# Shaping a nanobody against a Kentron aspartyl protease

The target is an aspartyl protease, or possibly one domain of it, from an unclassified Candidatus Kentron.

Target sequence: MGMFKKSVTVSNLFHMDKRFQADFWVDTGALYSFIPEDFLEEIHVEPTGKRNLILADGRTDTRLFGACNFEIDGFEEAVPCPIIFAPKASLFLLGATALENFGVGVDPISRDLKPILAVMGGFLASSGKAN

Starting nanobody: QVQLQESGGGLVQAGGSLRLSCAVSGILVSSLNSYWYRQAPGKQRELVAIIFSDGNQDYADSAKGRFTISRDNTKNTVYLQMDNLKPEDTAVYYCNAQRNGVSYWGQGTQVTVSS

Computed backbone of the complex, before any changes:
């Protein structure tokens, strides 16, 4: 269970001045991040498709799907992430695809997000200064 | 090492078409979220189109209906097809890709649309 929150600034992919900040529950069990639809409407995010979801109670629900820029407190870069339009008053959830896009994982001891080193086919993260 | 190389820019008359290519080496495009940005003189860089690793796409309002982002995994290349070009589309176009918190940028390709 994700038992902690991170402050996230969410902005429109195409209009960076349209944004809001909210505390997101970190939820590694959710593939996509969830944002209440009224917050997305306020920053003019348009859906690009739909996804069929299986809810915790076993019901199937079809939700609007889109993307936003995310800036997670403690990490410098804005990163485009997929999101689900959730009903008004829903929780803000930070899902697995956002964590992967930031290259971070959950540290259960500190209850925080930590960078993950990734080496794929000789690919190395660049720091510019040191090995 | 990861490298992105744009090509396909040039001078075109309004109403014409160009296809930009972003050849990627050192990483598979199928594992990336890929983007086209543009920057006109004196303006901030702006996102034009995005294709996620799962194939979902999105476009700026200025590009919808005229531009198409696509990916060819066998050529490890991302494309931006630009149709019905307008003088306002004049800019340097940059290919960008992201994976695991790392961002990669090309050097850019100039697109100039004459009236």
């Amino acid at each position: 269970m994700g038992m902690f929150k991170k402050s996230v600034t969410v902005s429109n992919l195409f209009h960076m001045d349209k944004r809001f900040q909210a505390d997101f529950w970190v939820d590694t069990g959710a593939l996509y991040s969830f944002i209440p639809e009224d917050f997305l409407e306020e920053i003019h995010v348009e859906p690009t498709g739909k996804r069929n979801l299986i809810l915790a109670d076993g019901r199937t629900d079809t939700r609007l799907f889109g993307a936003c820029n995310f800036e997670i407190d403690g990490f410098e870069e804005a990163v485009p992430c997929p999101i689900i339009f959730a009903p008004k008053a829903s929780l803000f959830l930070l899902g697995a695809t956002a964590l992967e896009n930031f290259g971070v994982g959950v540290d259960p001891i500190s209850r925080d997000l930590k960078p993950i080193l990734a080496v794929m086919g000789g690919f190395l993260a660049s720091s510019g200064k040191a090995n | 090492q990861v490298q992105l190389q744009e090509s396909g820019g040039g001078l075109v008359q309004a109403g014409g078409s160009l296809r930009l290519s972003c050849a990627v080496s050192g990483i598979l495009v199928s594992s990336l979220n890929s983007y086209w940005y543009r920057q006109a003189p004196g303006k901030q860089r702006e996102l034009v189109a995005i294709i996620f690793s799962d194939g979902n796409q999105d476009y700026a309002d200025s590009a919808k209906g005229r531009f198409t982002i696509s990916r060819d995994n066998t050529k490890n290349t991302v494309y931006l097809q630009m149709d019905n070009l307008k003088p306002e589309d004049t800019a340097v176009y940059y290919c960008n890709a992201q994976r695991n918190g790392v961002s990669y940028w090309g050097q850019g390709t100039q697109v100039t649309v004459s009236s």

The site spans target strands (T48, R51, F65–A67, V79–P82), a helical stretch (E100–F102) and loop residues including L13, F14, Y32, E46 and E77. Numbering is sequential along each chain, with no antibody scheme.

All structures and binding effects here are computed predictions, not experimental measurements. Each candidate adds swaps to the reference, the best nanobody so far. The starting one has no reliably predicted pose.

## 1. What does N33D in CDR1 do?

Result: By the model, the chance of binding is about unchanged. Neither the amide nor the acid yields a dependable pose, so there are no contacts to compare. The reference stays.

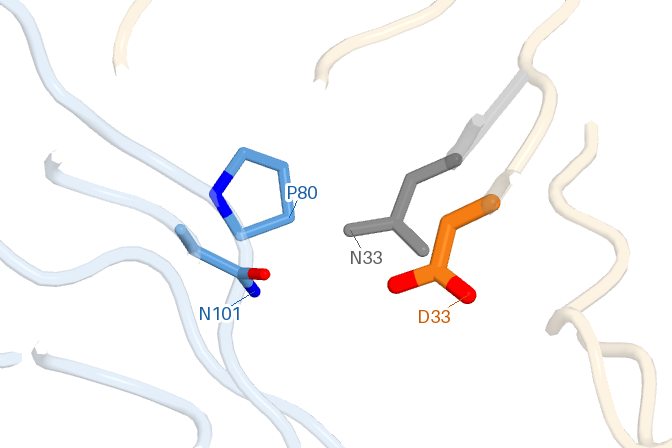
N33D near target P80 and N101, with the old side chain gray, the new one orange and target residues blue. Only one of the repeated predictions is pictured each time, with dashes for its possible hydrogen bonds; some don't hold up in repeat predictions, and the text doesn't count them.

## 2. How does Y59F in CDR2 fare?

Result: The model finds it more likely to bind, and it becomes the reference. Removing the hydroxyl gives a design that settles on the target. F59 only grazes target F14, however, so its own contact hardly explains the gain.

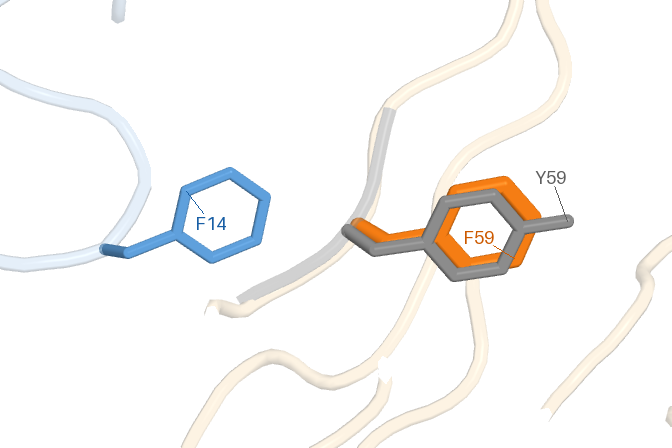
Y59F beside target F14.

## 3. What happens with I50W + Y104Q, in CDR2 and CDR3?

Result: Binding is far less likely, by the model, and both swaps are dropped. I50 rests against target P80, while Y104 has no lasting contact; afterward, the pose is unreliable. Tryptophan may be too bulky here, but Y104Q could also contribute.

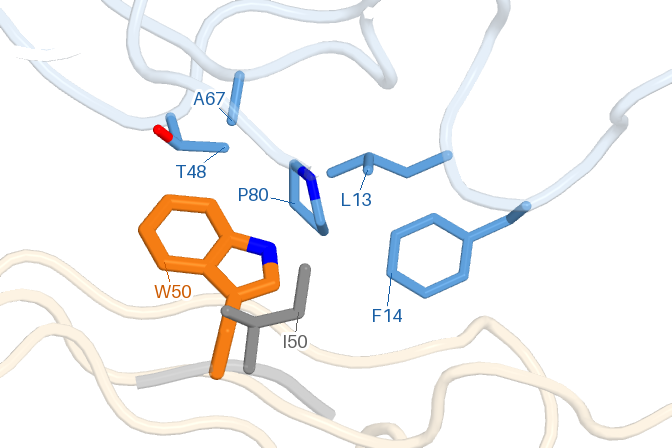
I50W with target L13, F14, T48, A67 and P80.

## 4. What about G101P in CDR3?

Result: This candidate is much less likely to bind, by the model, and is discarded. The binder's G101 makes a backbone-to-backbone hydrogen bond with target N101, but with proline no convincing pose remains. Proline's rigid ring and missing backbone NH may prevent that pairing.

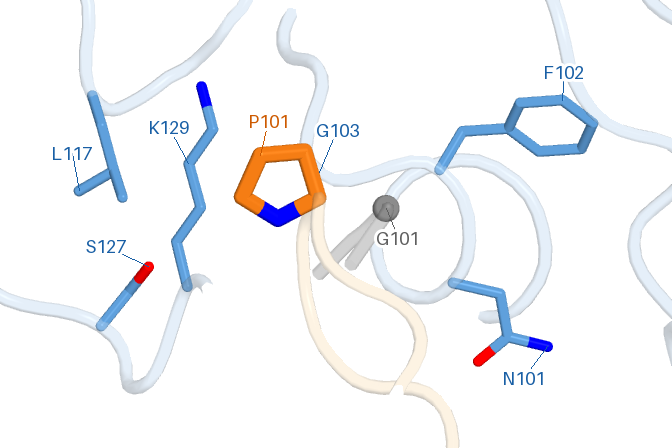
G101P, laid onto the earlier design's pose, near target N101, F102 and G103.

## 5. How does N33D + Q98R, in CDR1 and CDR3, compare?

Result: The model rates it more likely to bind, making it the reference. R98 keeps glutamine's hydrogen bond to the backbone of target N101, adds a salt bridge to target E77 and lies against target V79. D33 gives up a hydrogen bond to target N101 and merely brushes it. Arginine's reach and charge plausibly help, though Q98R is not tested alone.

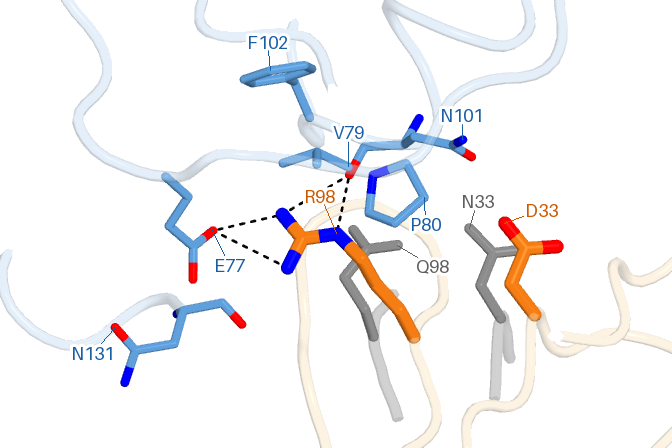
Q98R and N33D with target E77, V79, P80 and N101.

## 6. What does N56Q + D58V do in CDR2?

Result: Binding becomes more likely, by the model, and both swaps carry forward. The longer Q56 keeps the hydrogen bond to target T48 and the contact with F65, while adding packing on T48 and G66 and a hydrogen bond to G66's backbone. Position 58 shifts from target F14 and T48 to L13 and F14, a greasy patch that should suit valine better than aspartate. The binder's I50 also reaches target L13, although its D61 now sits near like-charged target E46. Either swap could drive the gain.

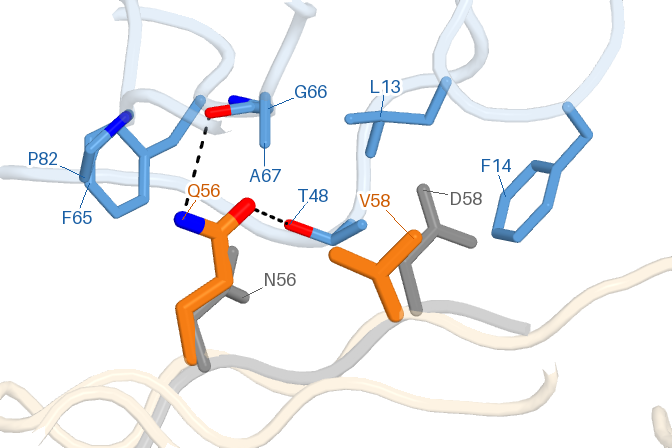
N56Q and D58V with target L13, F14, T48, F65 and G66.

## 7. What follows from Y35F + S53K + N100L, one in each CDR?

Result: By the model, this candidate is more likely to bind, so it takes over as reference. F35 sits on target P80 as tyrosine does. Lysine reaches target N101 with a hydrogen bond, where serine has no stable contact. L100 leans on target E100, replacing faint contacts with E100, N101 and G103. The binder's I50 leaves target P80. No single swap can be credited.

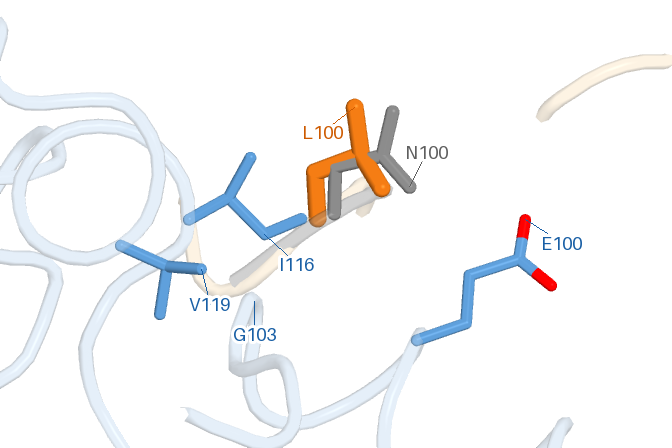
N100L with target E100, G103, I116 and V119.

## 8. How does F59L + V102I, in CDR2 and CDR3, fare?

Result: The model sees about the same chance of binding, and the reference stands. L59 skims target F14 just as phenylalanine does, and binder position 102 makes no consistent contact either way. These conservative swaps appear peripheral.

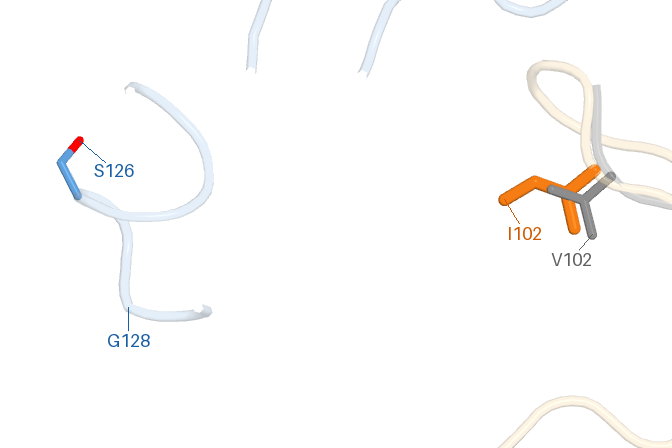
V102I near target S126 and G128.

## 9. What happens with F52T + V58L in CDR2?

Result: It is less likely to bind, by the model, and is set aside. F52 covers target A67, P80, C81 and P82, whereas threonine holds none of them. L58 adds target T48 to valine's contacts. The binder's I50 gains target F14, and its D54 gains contacts with target R51 and F65 but loses its hydrogen bond to target Y32. Losing the ring's packing probably outweighs these additions.

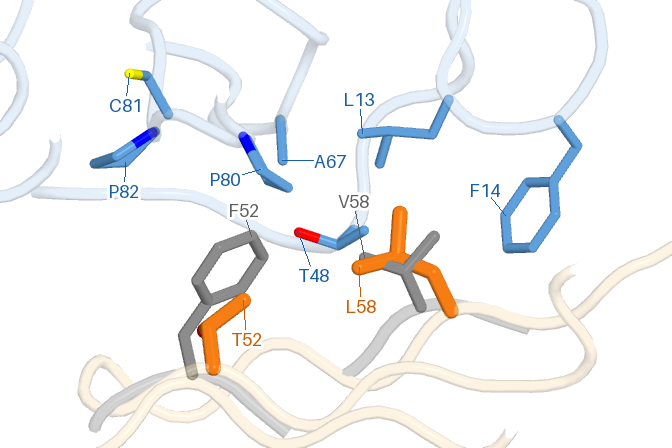
V58L and F52T with target L13, F14, A67 and P80–P82.

## 10. What about F35L + V58F + G101A, across the CDRs?

Result: The model judges binding less likely, so none is kept. L35 scarcely reaches target P80. F58 spreads onto target T48 and F65–A67, and A101 keeps glycine's backbone bond while touching target F102. The binder's I50 moves from target L13 to P80, and its K53 and D54 lose hydrogen bonds to target N101 and Y32. The extra packing may displace polar contacts, but the responsible swap is unclear.

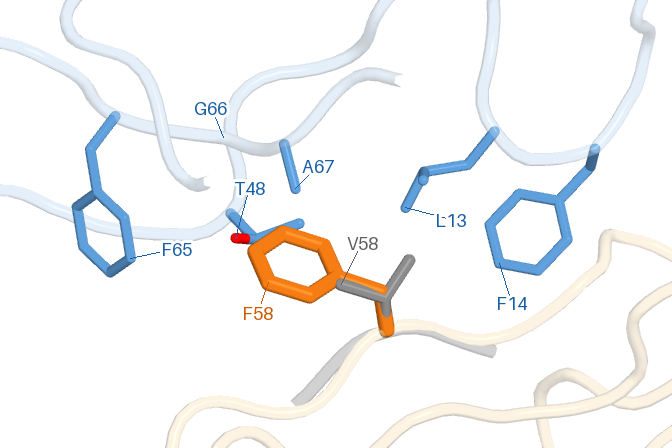
V58F with target L13, F14, T48 and F65–A67.

## 11. What does F52S in CDR2 do?

Result: By the model, binding is far less likely, and the swap is rejected. Serine abandons the ring's contacts with target A67 and P80–P82, and the binder's D54 again loses target Y32. This isolated swap suggests that position 52 needs a large hydrophobic side chain.

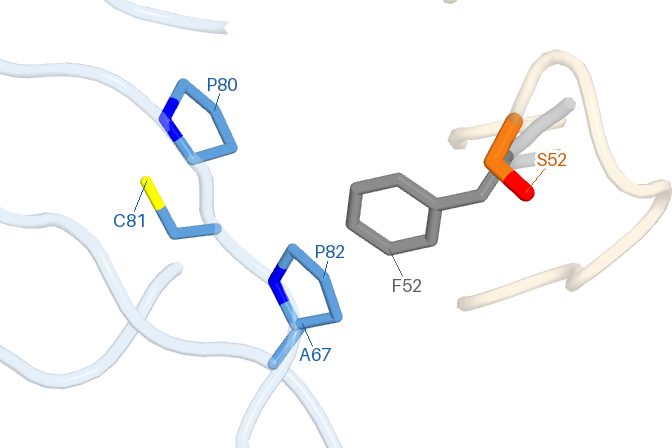
F52S with target A67, P80, C81 and P82.

## 12. How does K53V + Q56D in CDR2 compare?

Result: The pair is much less likely to bind, by the model, leaving the reference in place. Valine cannot make lysine's hydrogen bond to target N101. D56 forms a salt bridge with target R51 and still touches F65, but loses glutamine's bonds and packing at T48 and G66. The binder's F52 also slips off target C81. The salt bridge apparently cannot repay the combined losses.

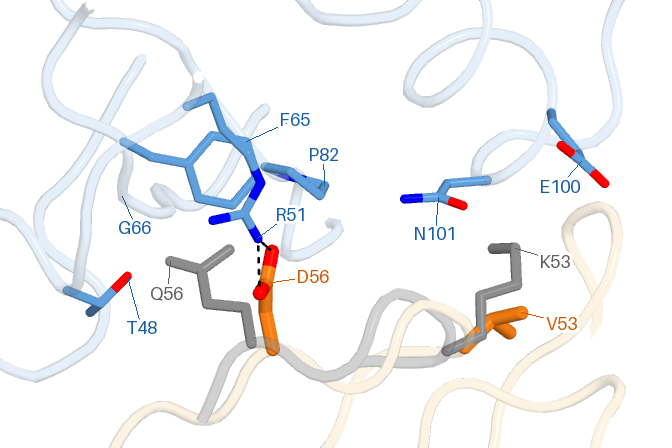
Q56D and K53V with target T48, R51, F65, G66 and N101.

## 13. What follows from F35W + L100F + V102T, in CDR1 and CDR3?

Result: The model makes this candidate less likely to bind, and it goes no further. The larger W35 and F100 keep the same partners, target P80 and E100, while binder position 102 stays unengaged. The binder's I50 regains target P80. These contacts do not explain the decline.

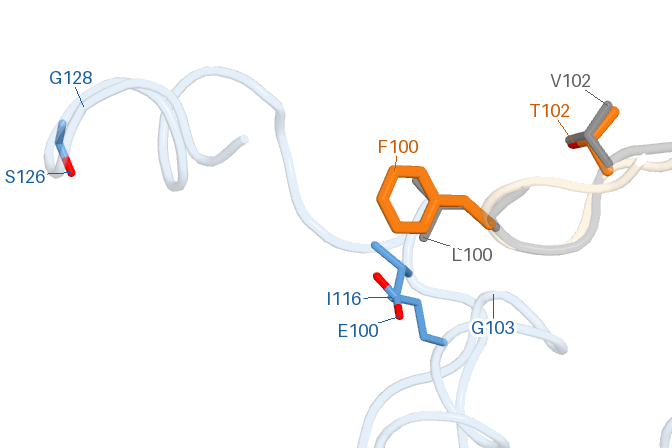
L100F and V102T near target E100, G103, I116, S126 and G128.

## 14. How does L100A in CDR3 fare?

Result: Its chance of binding is essentially the same, by the model, so leucine stays. Alanine trades packing on target E100 for light contacts along E100–G103, and the binder's R98 loses its bond to the backbone of target N101. Leucine's bulk seems dispensable.

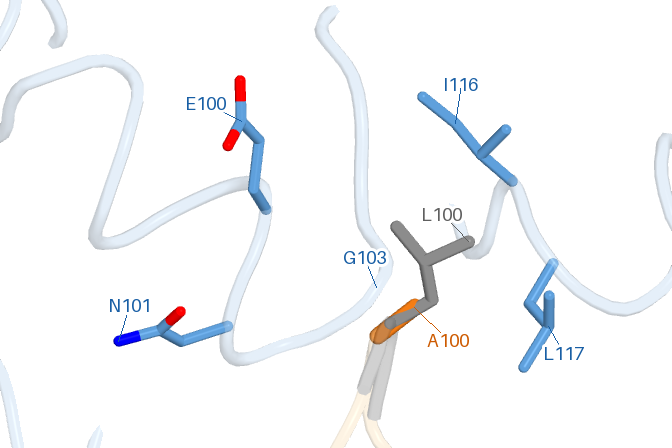
L100A with target E100, N101 and G103.

## 15. What happens with D54T + V58M in CDR2?

Result: Binding becomes far less likely, by the model, and neither swap survives. Threonine forfeits aspartate's salt bridge to target R51 and hydrogen bond to target Y32. M58 adds target T48 and A67, but the binder's F52, K53 and Q56 lose, respectively, packing on target C81, the bond to N101 and packing on T48. Both lost charge and crowding are plausible causes.

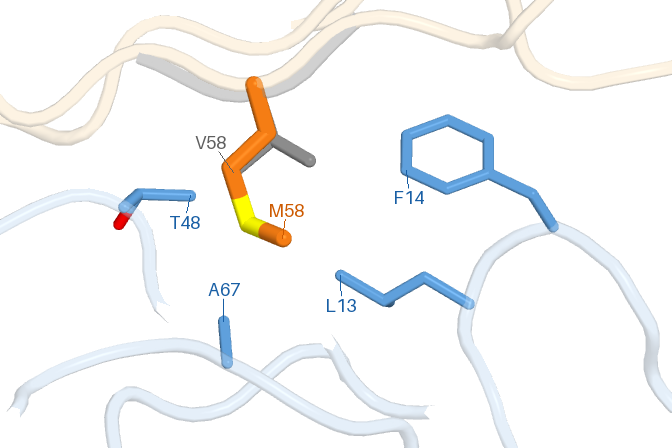
V58M with target L13, F14, T48 and A67.

## 16. What about F52M + G101R, in CDR2 and CDR3?

Result: By the model, it is less likely to bind, and the reference holds. Methionine keeps the ring's contacts except target P82. R101 replaces glycine's backbone pairing with packing on target F75, E77 and F102 and a hydrogen bond to F102's backbone. The binder's I50 and L100 gain target F14 and G103, but its D54 and R98 lose hydrogen bonds to target Y32 and N101. Either swap may be responsible.

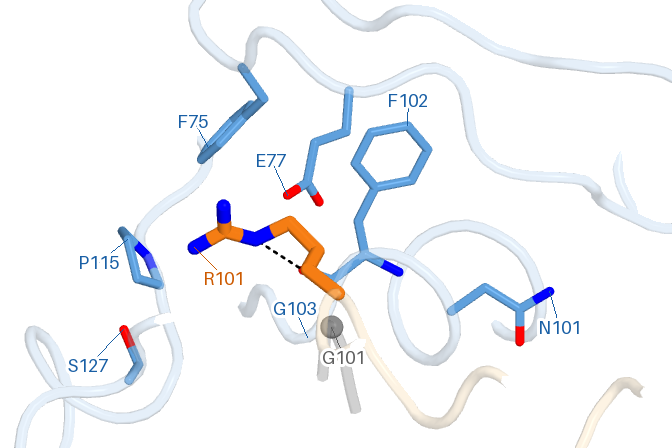
G101R with target F75, E77, N101 and F102.

## Which design comes out best?

Candidate 7 does, carrying N33D + Y35F + S53K + N56Q + D58V + Y59F + Q98R + N100L. By the model, it is far more likely to bind than the start, and its interface is confidently predicted.

Final nanobody: QVQLQESGGGLVQAGGSLRLSCAVSGILVSSLDSFWYRQAPGKQRELVAIIFKDGQQVFADSAKGRFTISRDNTKNTVYLQMDNLKPEDTAVYYCNARRLGVSYWGQGTQVTVSS

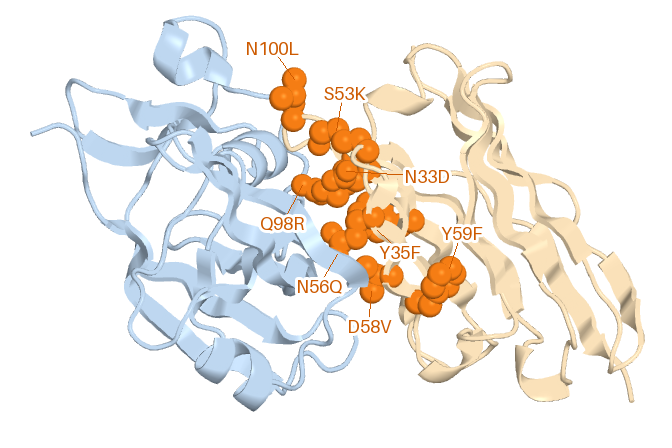
The whole final complex, with the target pale blue, the binder pale orange and side chains that differ from the start as orange spheres.

## What does this target want from a binder?

The predictions favor a hydrophobic center, most clearly phenylalanine at binder position 52 over target A67 and P80–P82. The binder's F35 meets target P80, while its I50, V58 and framework L47 and A60 cover target L13 and F14.

Around that center, they favor matched polar groups, although the evidence comes from combined swaps. The binder's K53 bonds to target N101, D54 to target R51 and Y32, Q56 to target T48 and G66, and R98 to target E77 and N101. Framework K64 pairs with target E46, and the binder's G101 pairs backbones with target N101. Binder position 100 tolerates leucine or alanine.

The predictions argue most directly against small polar residues at binder position 52 and proline at 101. Bulkier residues at 58, and tryptophan at 35 or 50, also warrant caution, since they appear only in combinations modelled as less likely to bind.